Nanobody substitutions against 5-formyltetrahydrofolate cyclo-ligase

The target is 5-formyltetrahydrofolate cyclo-ligase from Bacillota: MIEKRNALTYREVQNLSEEIFKNFLNSDLTMYESYMVYMPIKNETDTYLLIDYLLNTGKQVSVPYIDKKNKLVPVLIEKNTVYKKDTFGINIPEQIQIVSPDLLDVIFVPGVAFDISGNRVGYGRGYYDAFLKDLHCITCAWCYDFQIIDKIPDVSPADVRIKRFL

The starting nanobody, numbered sequentially along the chain like the target: QVQLQESGGGLVQAGGSLRLSCAASGTISNFNFQGWYRQAPGKQREWVAGILSSGITVYADFVKGRFTISRDNAKNTVFLQMNSLKPEDTAVYYCNRLKPSGGGYYSPWGKGTQVTVSS

All structures and binding effects described here are computer predictions, not measurements.

The binder's Phe33, in CDR1, packs against the target's Phe21, Leu25 and Tyr53. What does Phe33Ile do to the starting design? Predicted affinity falls sharply, and the model cannot place the variant reliably on the target. Isoleucine is still hydrophobic, but it is shorter and branches next to the backbone, so it may fit this nonpolar patch poorly.

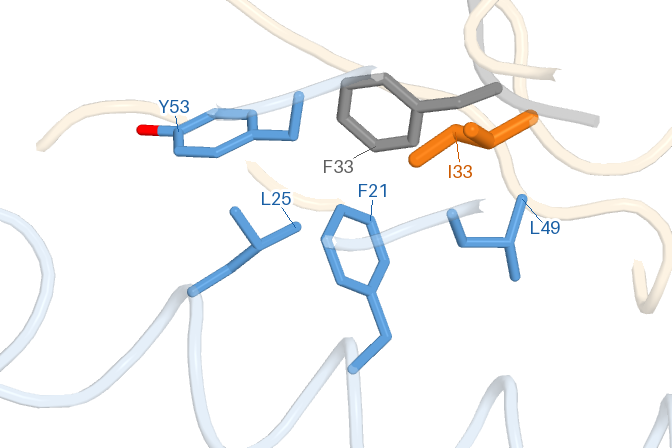
Phe33Ile near the target's Phe21, Leu25, Leu49 and Tyr53, with the old side chain gray, the new one orange and target residues blue. These views use one predicted model apiece and draw its polar contacts as dashes; the discussion ignores those that don't recur across predictions.

In the binder's CDR2, Ile56 rests against the target's Lys22. How does Ile56Phe compare with the start? It underperforms badly in silico, with no dependable binding arrangement. A ring could in principle lie along the lysine's carbon chain, so the contacts offer no clear explanation.

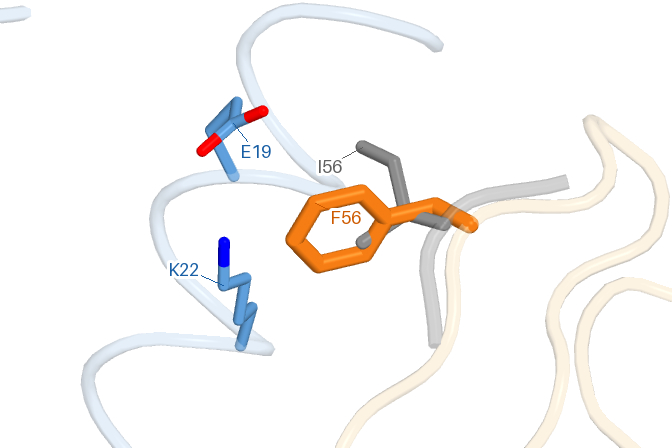
Ile56Phe, overlaid on the starting pose, beside the target's Glu19 and Lys22.

Asn32 in the binder's CDR1 only grazes the target's Glu18 and Leu49. What follows from Asn32Asp? By the model, the variant is far less likely to bind, and its position is uncertain. Aspartate gives up the amide's ability to donate hydrogen bonds and brings a negative charge near Glu18, either of which could be costly.

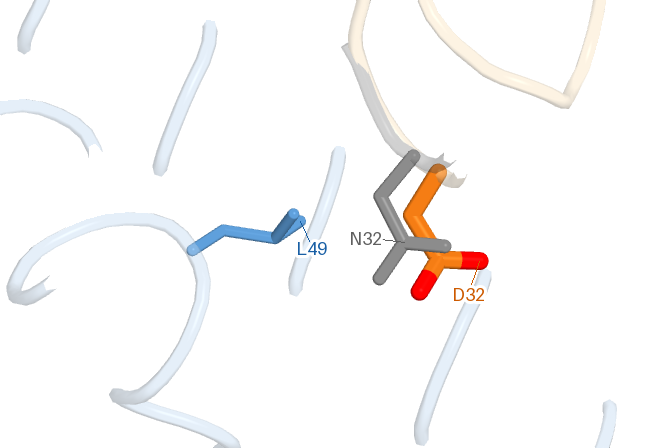
Asn32Asp with the target's Leu49.

The binder's Leu98, in CDR3, lies against the target's Leu49, Asp52, Tyr53 and Asn56. What is the effect of Leu98Ser? Predicted affinity decreases steeply, and no trustworthy complex emerges. A small, polar serine probably cannot replace the leucine's hydrophobic contact with this helix.

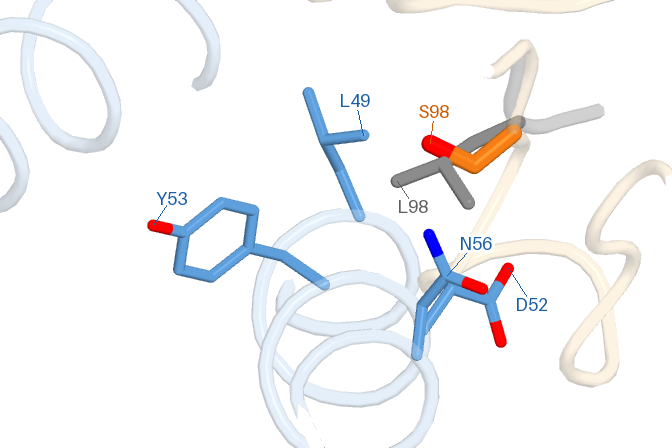
Leu98Ser, overlaid on the starting pose, with the target's Leu49, Asp52, Tyr53 and Asn56.

Val58 in the binder's CDR2 sits against the target's Lys22 and Leu25. How does Val58Asp fare? It is expected to hurt a great deal, and the model settles on no clear pose. Although aspartate might pair with the lysine, it would also press a charge against Leu25, where a nonpolar partner seems more suitable.

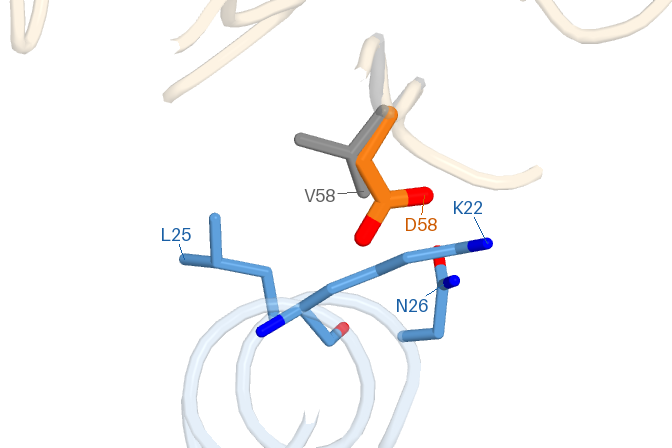
Val58Asp, overlaid on the starting pose, near the target's Lys22, Leu25 and Asn26.

What about Val58Ile, at the same contact with Lys22 and Leu25? Predicted affinity again falls a long way, and the placement is unreliable. Isoleucine adds just one carbon, so hydrophobicity alone is not enough. Together, the two variants suggest that the site is particular about size as well as polarity.

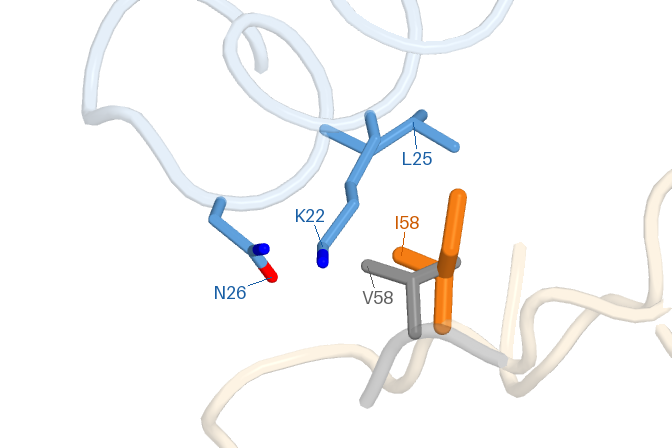
Val58Ile near the target's Lys22, Leu25 and Asn26.

The binder's Ser54, in CDR2, hydrogen-bonds to the target's Glu18 through both backbone and side chain. What happens with Ser54Arg? The variant underperforms the start in silico and lacks a well-defined pose. Arginine complements glutamate in charge, but its long side chain may be unable to reproduce the serine's close-range bonding.

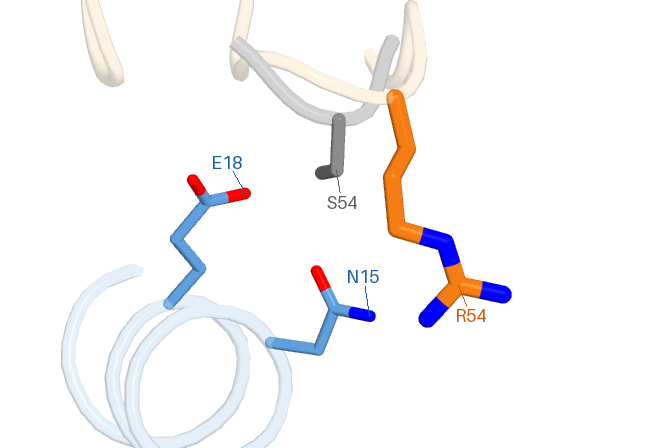
Ser54Arg with the target's Asn15 and Glu18.

How does the design respond to Asn32Ile, which alters the binder's light contact with the target's Glu18 and Leu49? Predicted affinity decreases greatly, with no reliable docking. Like aspartate, isoleucine has no side-chain hydrogen-bond donor, which suggests that the amide matters, whether for facing Glu18 or for shaping CDR1.

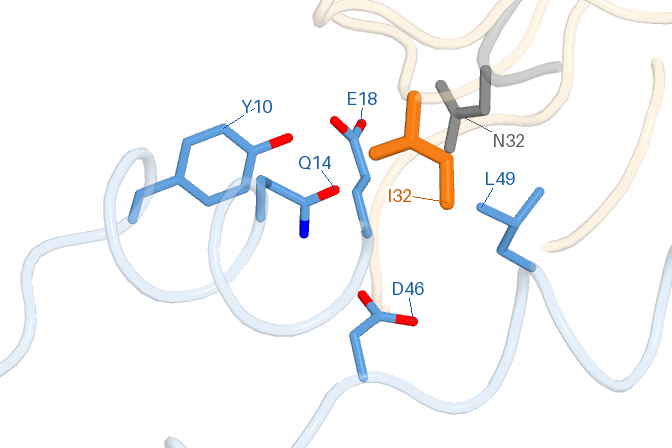
Asn32Ile among the target's Tyr10, Gln14, Glu18, Asp46 and Leu49.

Thr57 in the binder's CDR2 makes only glancing contact with the target's Lys22. What does Thr57Asn bring? The model rates it less likely to bind and cannot position it with confidence. So slight a contact does not account for the result. The starting sequence remains the working design.

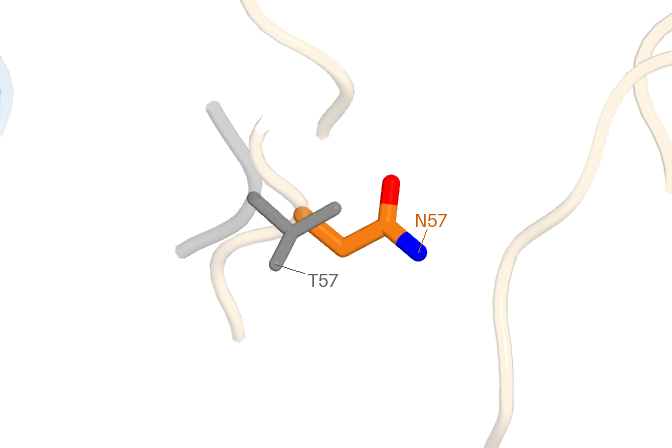
Thr57Asn, with no target residue close enough to be drawn.

The binder's Pro100, in CDR3, just brushes the target's Tyr48 and Asp52. What comes of Pro100Ile? Predicted affinity increases, and this variant becomes the working design. Ile100 packs against Tyr48, and the whole nanobody shifts. The binder's Tyr37 gains contact with the target's Asn56, and the backbone of its Ser53 bonds to Glu18, while Phe33 leaves Phe21 and Leu25, and Leu98 leaves Tyr53. Replacing proline probably frees the loop as well as supplying more hydrophobic surface.

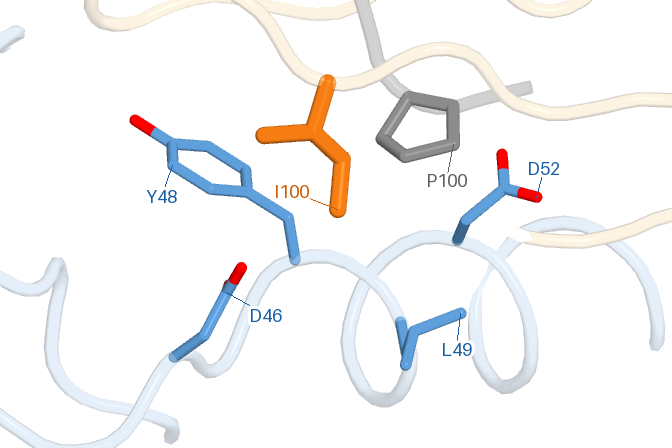
Pro100Ile with the target's Asp46, Tyr48, Leu49 and Asp52.

In this working design, the binder's Leu98 touches the target's Leu49 and Asp52. What does Leu98Val do? Predicted affinity rises, so the substitution is carried forward alongside Pro100Ile. Val98 contacts only Leu49, but the binder's Asn32 now packs against and hydrogen-bonds to the target's Glu18, and Phe33 regains Phe21. In exchange, the binder loses the Tyr37 hydrogen bond to Asn56, the Leu52 contact with Phe21 and the Ser54 backbone bond to Glu18. Valine may let CDR1 settle closer while keeping the nonpolar contact that serine could not offer.

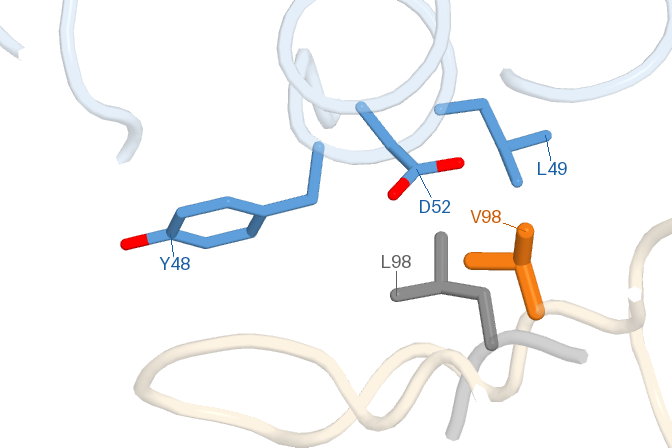
Leu98Val beside the target's Tyr48, Leu49 and Asp52.

The binder's Ile56 now only skims the target's Glu19 and Lys22. How does Ile56Tyr compare with the working design? Predicted affinity is essentially unchanged, and the substitution is not kept. Tyr56 packs against Lys22, and Ile100 gains packing with the target's Gln14 and Tyr48, but Val58 loses Lys22 and Phe33 loses Leu49. These changes may cancel out. Since a ring fits here, bulk alone cannot explain the phenylalanine result, and either the hydroxyl or the altered CDR3 could make the difference.

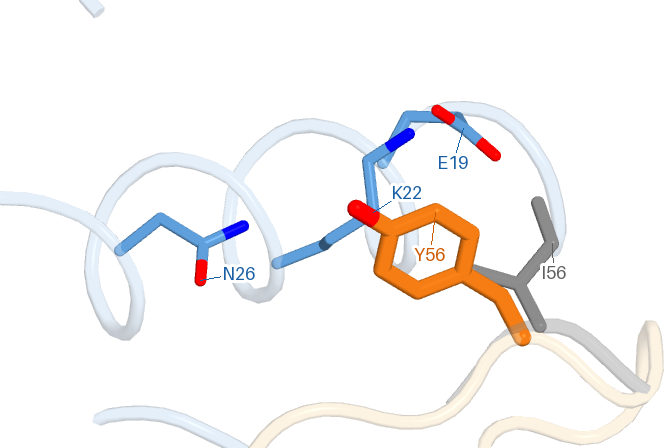
Ile56Tyr near the target's Glu19, Lys22 and Asn26.

In the working design, the binder's Ile100 packs against the target's Asp46 and Leu49, and its backbone hydrogen-bonds to Tyr10 and Gln14. What is the effect of Ile100Phe? It is expected to hurt, so isoleucine stays. Phe100 lies against Tyr48 and Leu49 without those backbone bonds. The binder's Asn32 loses Glu18 and Phe33 loses Phe21, while the Tyr37, Leu52 and Ser54 contacts given up with Leu98Val return. The larger ring seems to push the interface back toward its earlier arrangement.

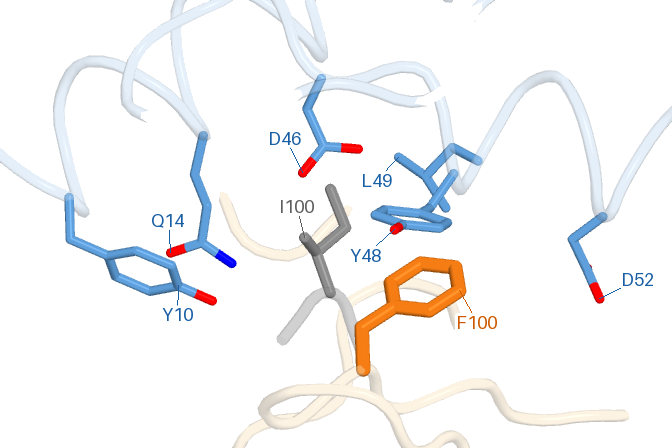
Ile100Phe among the target's Tyr10, Gln14, Asp46, Tyr48, Leu49 and Asp52.

The binder's Phe33 now covers the target's Phe21, Leu25 and Leu49. What happens with Phe33Gln? This variant is much less likely to bind than the working design, by the model. Gln33 retains only Leu49, and the binder's Asn32 and Leu52 lose Glu18 and Lys22, respectively. New bonds from Ser54 to Glu18 and contact between Ile56 and Glu19 do not compensate. A polar amide is probably a poor cover for this hydrophobic patch.

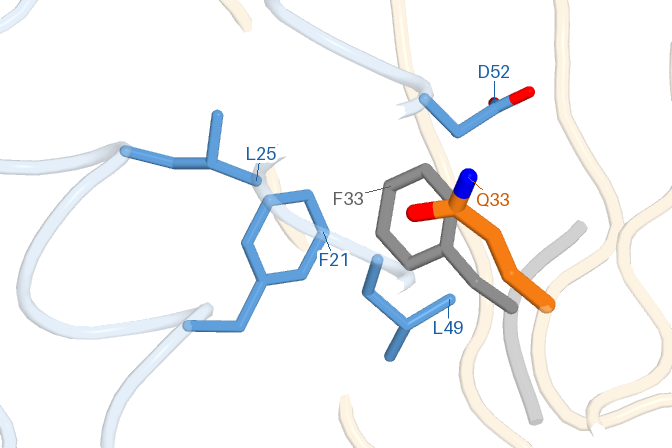
Phe33Gln with the target's Phe21, Leu25, Leu49 and Asp52.

How does Phe33Leu fare against the same patch of Phe21, Leu25 and Leu49? It performs about as well as the working design in silico and is not adopted. Leu33 keeps Phe21 and Leu49 but not Leu25, and the binder's Ile100 picks up the target's Tyr48. An aromatic ring therefore seems dispensable. Leucine, like phenylalanine, branches farther from the backbone than isoleucine, which may explain the contrast, although isoleucine was tried only in the starting design.

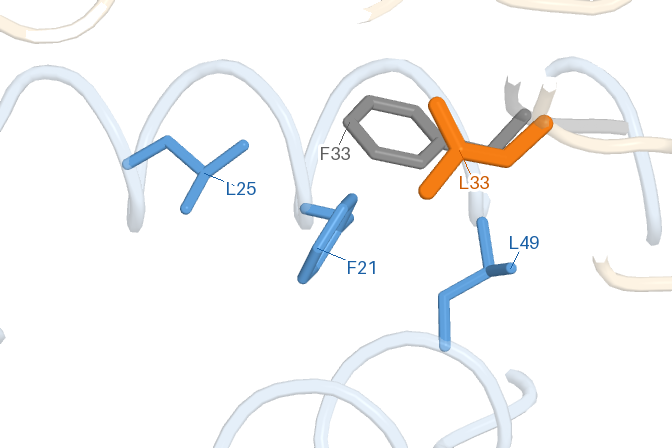
Phe33Leu with the target's Phe21, Leu25 and Leu49.

The best design overall is Leu98Val/Pro100Ile, with a confidently modelled interface and a predicted affinity far above that of the start: QVQLQESGGGLVQAGGSLRLSCAASGTISNFNFQGWYRQAPGKQREWVAGILSSGITVYADFVKGRFTISRDNAKNTVFLQMNSLKPEDTAVYYCNRVKISGGGYYSPWGKGTQVTVSS

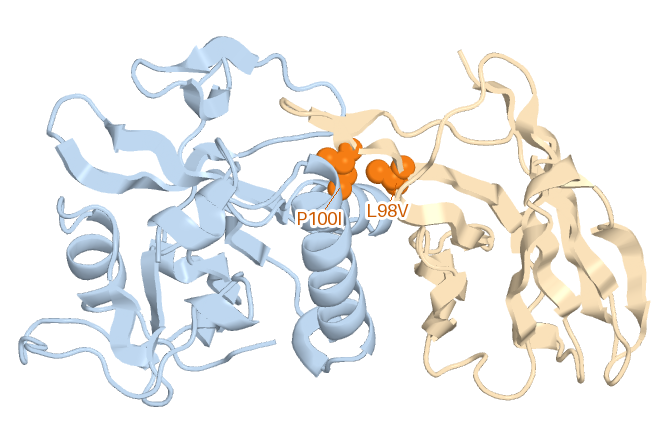
The final complex, with the target pale blue, the binder pale orange and the substituted side chains Val98 and Ile100 as orange spheres.

For this target, the predictions favor well-fitted hydrophobic side chains over Phe21, Leu25 and Leu49. In the binder, that means phenylalanine or leucine at 33, valine at 58 and 98, and isoleucine at 100, whose backbone reaches the target's Tyr10 and Gln14. The target's Glu18 is best met by small, neutral hydrogen-bond donors, here Asn32 and Ser53. The modelled interface also rests on binder residues that were never varied: Trp47 against Leu25 and Tyr53, Leu52 against Glu18 and Lys22, Tyr37 and Trp109 against Asn56, and Tyr105 and Ser107 against Asp52.

The predictions argue against the polar replacements tried at binder positions 33, 58 and 98, isoleucine at 33, and extra bulk at 58 or 100. They also favor keeping Asn32, Ser54 and Thr57, even where the starting contact looks slight. Position 56 accepts tyrosine in the improved design without a predicted gain, whereas phenylalanine there is expected to hurt the starting design badly.